# Design review: a nanobody against Hyphomicrobiales phosphohistidine phosphatase

The starting design is a nanobody (VHH) that lays its CDR loops and part of its framework across a largely helical face of a Hyphomicrobiales phosphohistidine phosphatase. All structures and effects on binding are computed, not measured. Numbering runs sequentially along each chain, without an antibody scheme.

Target, possibly a single domain of the protein: MPKLLLLRHAKSDWHSGARTDFERPLNARGREAAEAMGAFMAAEGLAPDLVLCSPSKRTRETLELVAKSLQLPEDVRFPEVLYEENDGDYQAVLRNEAGEARCCLVVGHNPMTYEAALSLAGDGASHDMARLAVKYPSGTLSILEFDAPWAELKTGSGRLTGYVRPADLTS

Starting design: QVQLQESGGGLVQPGGSLRLSCAASGTILSIHTVGWYRQAPGKERELVASILPNGVIGYAESVEGRFTISRDNVKNTLYLQMNSLKPEDTAMYYCRDISTRSWGQGTQVTVSS

Predicted starting complex, target first:
């Protein structure tokens, strides 16, 4: 009965003056989107008991803004592997780190966040699956549910029960 | 060991067509999420087209209507038919077994007048 909340960090600022990619922050639109997504998650009762967040500035800011509405658990971790360029194996992180969590929030980067959703989603409502197949914009949330423990995560083992973009929240 | 080998790239005039192929071994493409990515000089890799395990297909907005992804389950081969090519489509194209996180070596597509 594990539930996975896969969140790509919100829109970032390419002109912020940050000295490294690691330090690049969210832009104003991204901050608004992250707050809106946090409010959505709170309203839907999507309360994690574990958070795995990339240590970069933009992912931490996304989590902070989500937390304005969503109650975070005490167990919040910042695995370096979630930041690794294009090679982060988010499924492996979940298999190794999620333990007995009932609901795990991952805050990460594309393509790793998107590819984790694409790989894990074995089925789901046609509407959600079709949108997932197209793109995974900044600030997008996927909701996946599993019948097996985290240690047994594999390709196609999840059911996609939600796919929510920031654009979906502005109506 | 998963191996993905792309072929079919080349130089083509604007408006032309190319068909890319990706032969796979050590994996079964028909039950995985698979796709084509591309990387233009100075840009990040981007997903161009994908097929999900349930058969749902997605395309990047920039290629929708012009590109068609397909796979041959008997040959264990992924295809990308690229029509109405534009200079903006110039990139290295990569086959990806997203489920195994495996990359091919890439095949160059150059669209130039």
């Amino acid at each position: 009965m594990p539930k996975l909340l896969l969140l790509r960090h919100a829109k970032s600022d390419w002109h912020s003056g940050a000295r490294t990619d690691f330090e690049r922050p969210l832009n104003a639109r991204g901050r608004e989107a992250a707050e809106a997504m946090g409010a959505f998650m709170a309203a839907e009762g999507l309360a994690p008991d574990l958070v795995l967040c990339s240590p970069s500035k933009r992912t931490r800011e996304t989590l902070e803004l989500v937390a304005k509405s969503l109650q975070l658990p005490e167990d919040v971790r910042f695995p370096e592997v979630l930041y690794e360029e294009n090679d982060g194996d988010y499924q492996a992180v979940l298999r190794n780190e999620a333990g007995e969590a009932r609901c795990c929030l991952v805050v990460g980067h594309n393509p790793m966040t998107y590819e984790a959703a694409l790989s894990l989603a074995g089925d789901g409502a046609s509407h959600d699956m079709a949108r997932l197949a197209v793109k995974y914009p900044s600030g997008t949330l996927s909701i996946l549910e599993f019948d097996a423990p985290w240690a047994e995560l594999k390709t196609g083992s999840g059911r996609l029960t939600g796919y929510v973009r920031p654009a979906d929240l502005t109506s | 060991q998963v191996q993905l080998q792309e072929s079919g790239g080349g130089l083509v005039q604007p408006g032309g067509s190319l068909r890319l192929s990706c032969a796979a071994s050590g994996t079964i493409l028909s039950i995985h999420t698979v796709g084509w990515y591309r990387q233009a000089p100075g840009k990040e890799r981007e997903l161009v087209a994908s097929i999900l395990p349930n058969g749902v297909i997605g395309y990047a907005e920039s290629v929708e209507g012009r590109f068609t992804i397909s796979r041959d389950n008997v040959k264990n081969t992924l295809y990308l038919q690229m029509n109405s090519l534009k200079p903006e489509d110039t990139a290295m194209y990569y086959c990806r077994d997203i489920s195994t996180r495996s990359w091919g070596q890439g095949t160059q597509v150059t669209v130039s007048s």

On the hydrophobic side of the site, binder L52 rests against target L118, M129 and A133. Binder T33 and I98 also cover L118, V56 meets M129, and framework L47 lies on target Y114. Binder T33 and S50 hydrogen-bond to the target backbone at L118 and A133, respectively. On the acidic side, target E115 takes a hydrogen bond from binder Y37 and a salt bridge from R96, while target D89 pairs with binder R101.

## The hydrophobic patch

Step 1, L52->M/G58->V in CDR2, is predicted to be severely damaging. Beforehand, L52 sits in the hydrophobic patch and G58 only grazes target A133 and V134. The variant cannot be placed reliably on the target, so its contacts are unknown, and neither substitution can be blamed alone.

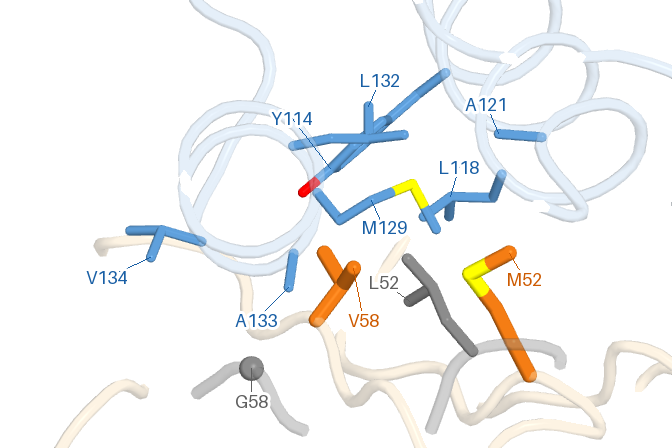
L52->M/G58->V is shown with old side chains in gray, new ones in orange, and target residues, including L118, M129, A133 and V134, in blue. Each close-up shows one of several predicted models, with close polar atoms joined by dashes; the discussion ignores those that don't recur across predictions.

Step 2 makes I98->L in CDR3, and the prediction is strongly damaging. Both isomers contact target E115 and L118, so the contacts do not explain the loss. Branching near the backbone may fit this spot better.

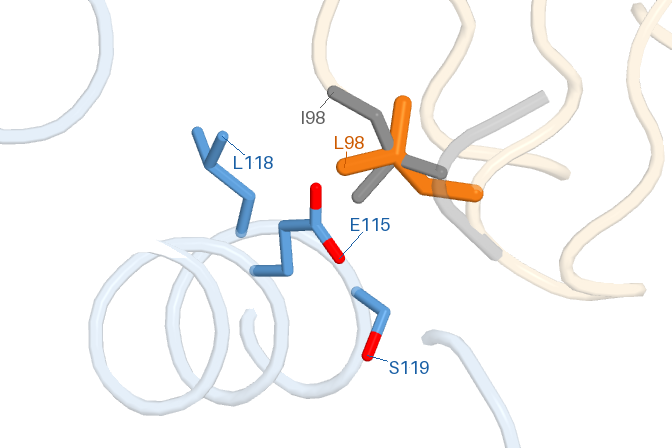
I98->L is shown beside target E115, L118 and S119.

## The acidic loop

In step 3, R101->Y in CDR3 is predicted to be damaging. Arginine forms a salt bridge with target D89 and hydrogen-bonds to the backbone of D87 and G88, whereas tyrosine merely leans on D89. Elsewhere, binder V56 gains target A130 and L52 loses target L118. A neutral ring probably cannot replace the charged group.

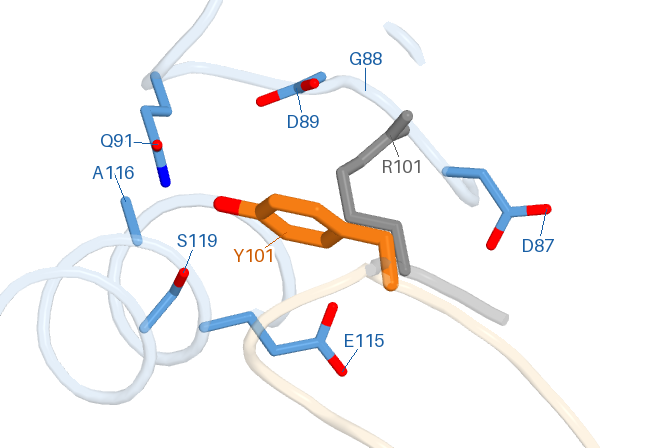
R101->Y appears with target D87, G88, D89 and E115.

Step 4, R101->K, is also predicted to be damaging. Lysine keeps the hydrogen bond to target G88 and still touches D89, but it loses D87 and moves its salt bridge to E115. Binder V56 again reaches target A130. Positive charge alone seems insufficient, perhaps because arginine's broad guanidinium group engages more of this loop.

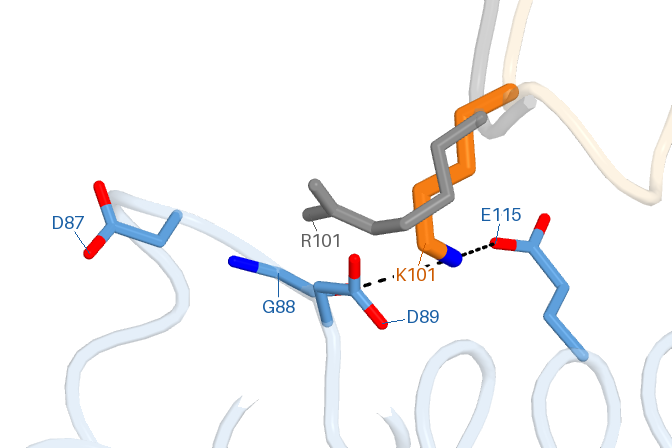
R101->K is drawn among target D87, G88, D89 and E115.

## Around target M129 and L118

Step 5 introduces V56->T in CDR2, which is predicted to be advantageous. Threonine keeps valine's contact with target M129 and adds A130, while binder P53 gains target G122. A similar shape bearing a hydroxyl may suit the edge of the patch, although no new hydrogen bond appears. This becomes the running best.

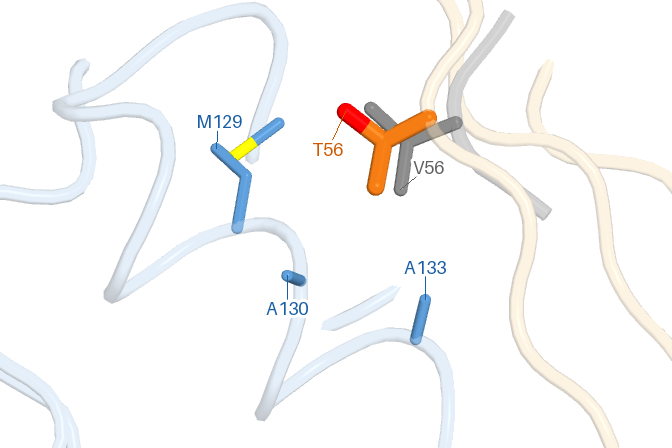
V56->T is shown with target M129, A130 and A133.

For step 6, the CDR3 pair I98->Y/R101->N is predicted to be highly damaging. Tyrosine retains isoleucine's contacts with target E115 and L118, but asparagine gives up the salt bridge to D89 and finds no lasting partner. That loss is a plausible cause, though tyrosine's bulk may contribute.

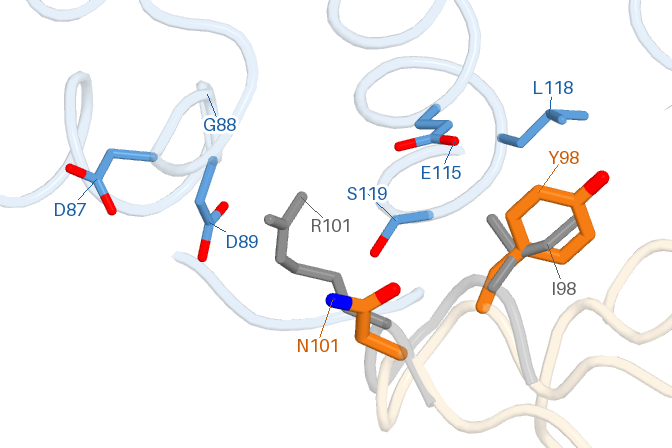
I98->Y/R101->N appears beside target D87, D89, E115 and L118.

Step 7 combines T33->A/I98->V, in CDR1 and CDR3, and is predicted to be advantageous. Alanine still touches target L118 but lacks threonine's backbone hydrogen bond, and valine keeps E115 while releasing L118. Binder L52 gains target L132, P53 shifts from target G122 to G156, and S99 gains a hydrogen bond to target S119. Smaller side chains may let the loops settle differently, but their separate effects are unknown. Both substitutions join the running best.

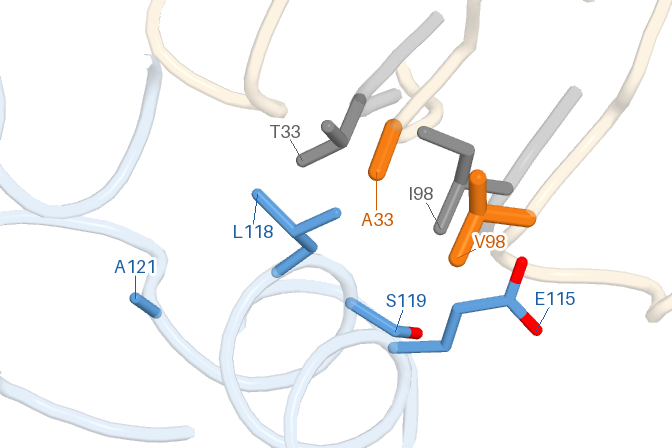
T33->A/I98->V is drawn with target E115, L118, S119 and A121.

## The loops at target T155 and G122

Step 8, S99->R in CDR3, is predicted to be very damaging. Serine lies against target T155 and hydrogen-bonds to it and to S119. Arginine loses those bonds and only brushes T155, although binder P53 now reaches that residue. The space probably suits a short side chain.

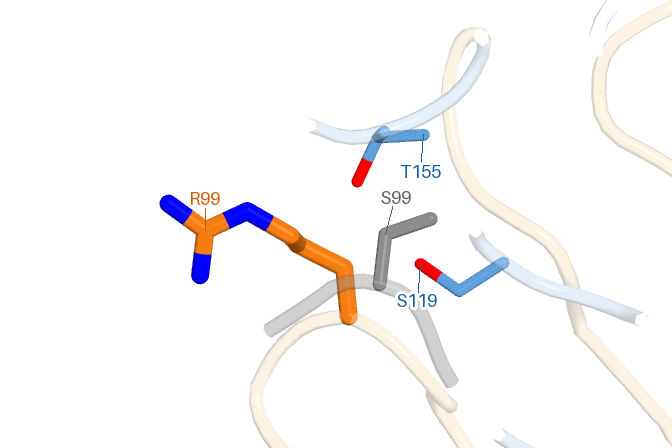
S99->R is shown near target S119 and T155.

At step 9, I31->L in CDR1 is predicted to be tolerated, with no clear change. Either residue makes only glancing contact with target T155. The hydrogen bond from binder S99 to target S119 disappears without evident cost. The running best keeps I31.

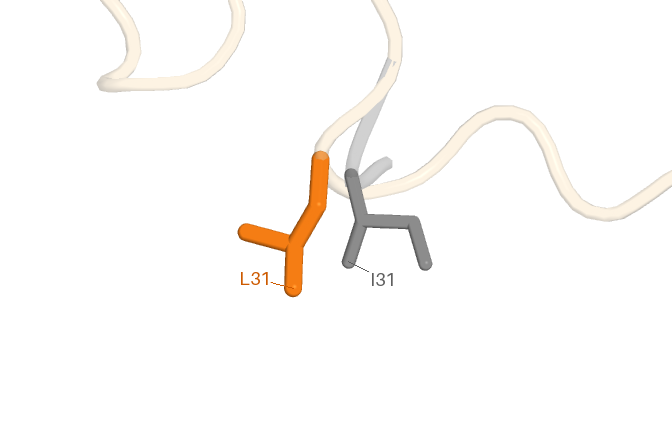
I31->L is shown with no target residue near enough to draw.

Step 10 pairs P53->I/G58->Q in CDR2 and is predicted to be severely damaging. In the running best, P53 meets target G156 and G58 skims A133 and V134. The variant yields no dependable placement to compare. As in step 1, glycine 58 is replaced, which suggests a need for its small size or flexibility, but it is never changed alone.

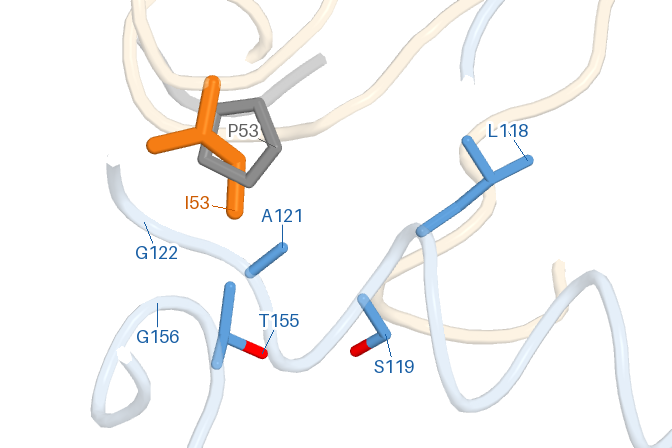
The P53->I substitution appears with target L118, G122, T155 and G156.

In step 11, the CDR2 substitution N54->D is predicted to be tolerated. Asparagine hovers near target G122, D123 and M129, while aspartate settles against M129. Binder P53 loses target G156, and S99 loses its bond to target S119. With no clear net gain, N54 stays.

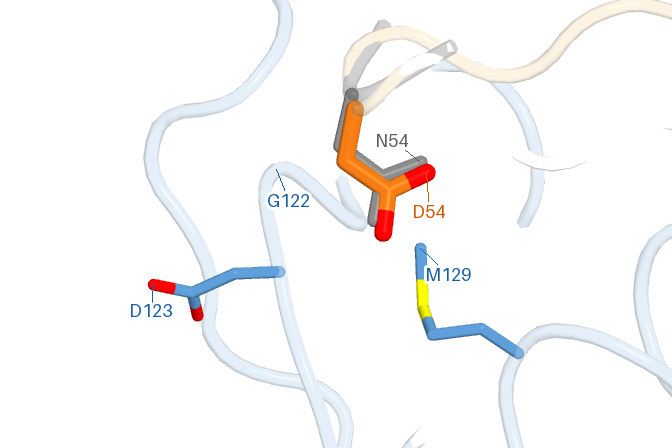
N54->D is drawn beside target G122, D123 and M129.

Step 12, P53->V, is predicted to be advantageous. Where proline touches target G156, valine spans both G122 and G156. Glycines leave the target backbone accessible, and a compact branched side chain plausibly fits against it. The bond from binder S99 to target S119 is lost again, so it appears dispensable. V53 enters the running best.

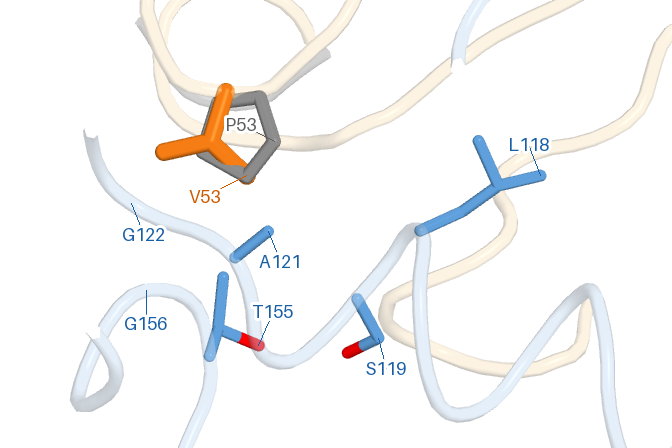
P53->V is shown among target L118, A121, G122, T155 and G156.

## CDR2 and the helical face

Step 13 makes T56->I/I57->T, and the pair is predicted to be damaging. Position 56 stays on target M129, and position 57 remains at the fringe of A133. Binder L52 loses target L132, so the cost may come from a shift in the loop, which either substitution could cause.

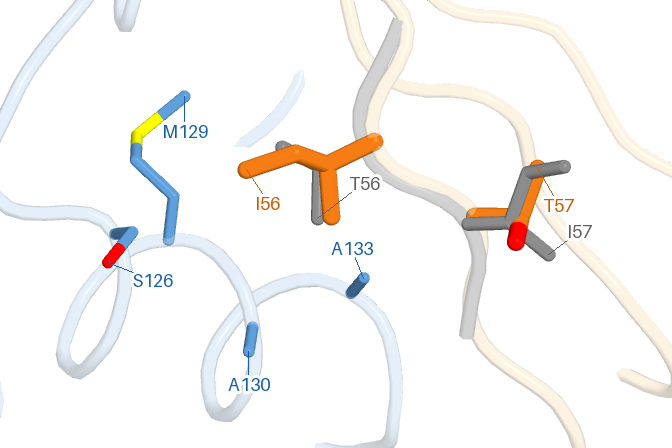
T56->I/I57->T appears with target S126, M129, A130 and A133.

In step 14, L52->Q is predicted to be strongly damaging. Leucine nestles against target M129, L132 and A133. Glutamine touches L118 and A133 and hydrogen-bonds to the M129 backbone, while binder T56 loses M129. The new bond apparently does not repay placing a polar amide in a hydrophobic patch.

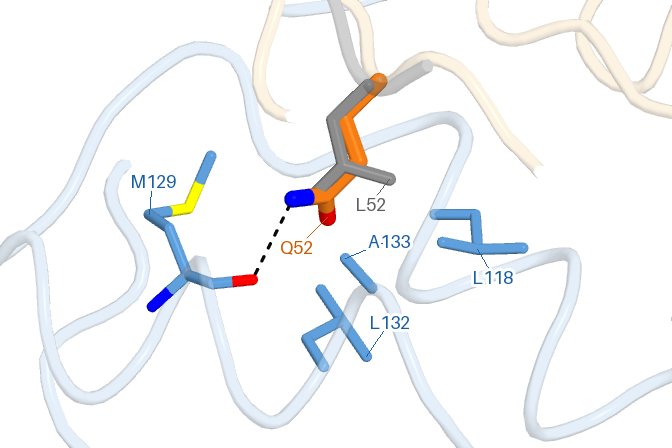
L52->Q is drawn with target L118, M129, L132 and A133.

Step 15, Y59->F, is predicted to be tolerated. Both rings scarcely reach target V134, so the hydroxyl seems to matter little to the interface. The running best retains Y59.

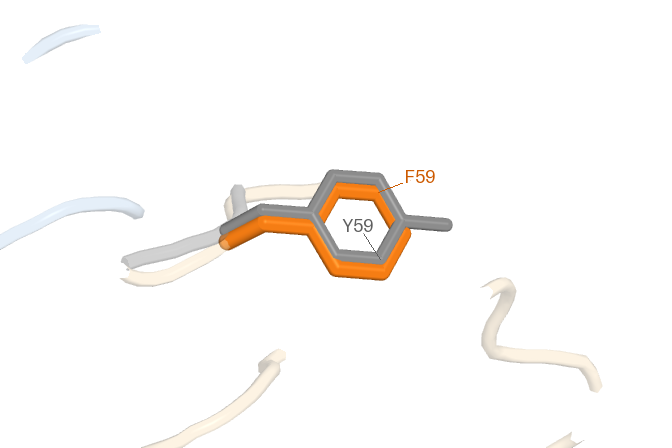
Y59->F appears alone, as no target residue is close enough to include.

Step 16 restores two starting residues with T56->V/V98->I and is predicted to be tolerated. Position 56 keeps target M129, and position 98 keeps E115 and L118, both of which V98 touches in the running best. Binder L52 loses target L132, and N54 loses the contact it now has with target M129. The neutral result suggests that T56 and V98 are not essential alongside A33 and V53, although opposing effects could cancel. The running best is unchanged.

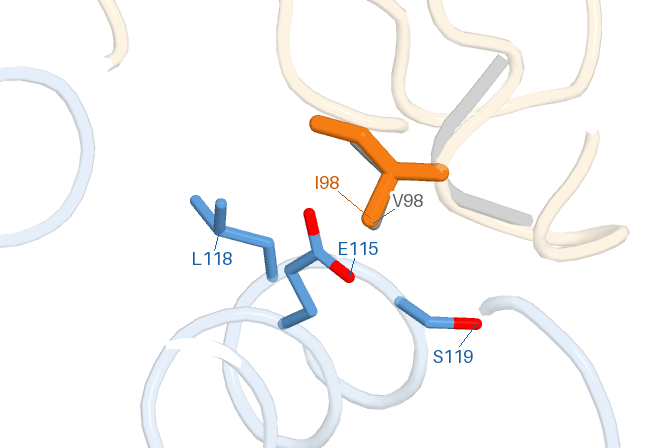
The V98->I substitution is shown beside target E115, L118 and S119.

For step 17, N54->P/T56->I is predicted to be highly damaging. Proline loses asparagine's contact with target M129 and makes no stable replacement, while isoleucine stays on M129. Binder V53 gains M129, and V98 loses target L118. Proline may distort the CDR2 turn, but I56 also features in step 13 and may share responsibility.

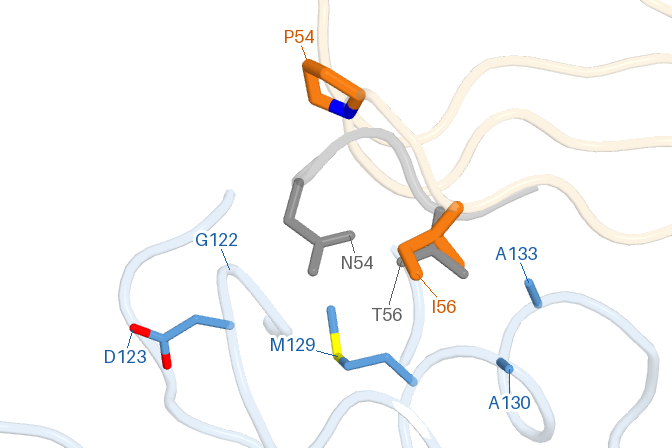
N54->P/T56->I is drawn near target G122, D123, M129 and A133.

## The whole interface

The overall best design carries T33->A/P53->V/V56->T/I98->V. Together these substitutions are predicted to be strongly advantageous over the start, and the interface is modelled with confidence.

Final design: QVQLQESGGGLVQPGGSLRLSCAASGTILSIHAVGWYRQAPGKERELVASILVNGTIGYAESVEGRFTISRDNVKNTLYLQMNSLKPEDTAMYYCRDVSTRSWGQGTQVTVSS

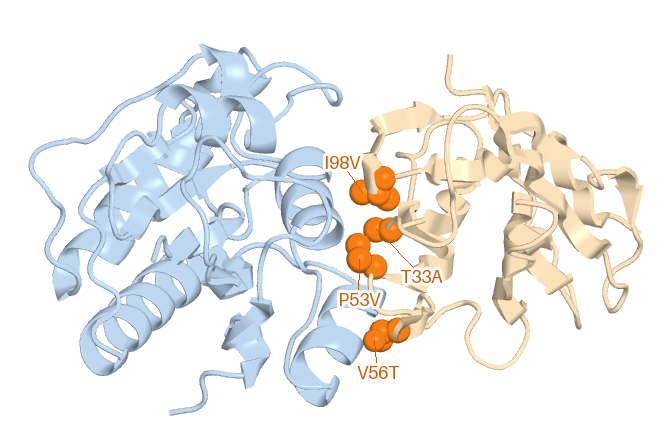
The final complex is shown with the target in pale blue, the binder in pale orange, and side chains that differ from the start as orange spheres.

The predictions favor a binder that pairs hydrophobic packing with specific polar contacts. Binder position 52 wants leucine against target M129, L132 and A133, and position 101 wants arginine at target D87 and D89, where neither lysine nor tyrosine matches it. Binder Y37 and R96 hold target E115, L47 covers target Y114, and S50 bonds to the target backbone at A133, though no step varies these residues.

Around those anchors, the predictions favor compact side chains in the binder: valine at 53, serine at 99, threonine or valine at 56, and alanine at 33 alongside valine or isoleucine at 98. Positions 31, 54 and 59 accept conservative substitutions without gain. The predictions argue against glutamine at 52, leucine at 98 and arginine at 99. Replacing G58, or introducing proline at 54 or isoleucine at 56, also looks risky, although that evidence comes only from paired substitutions.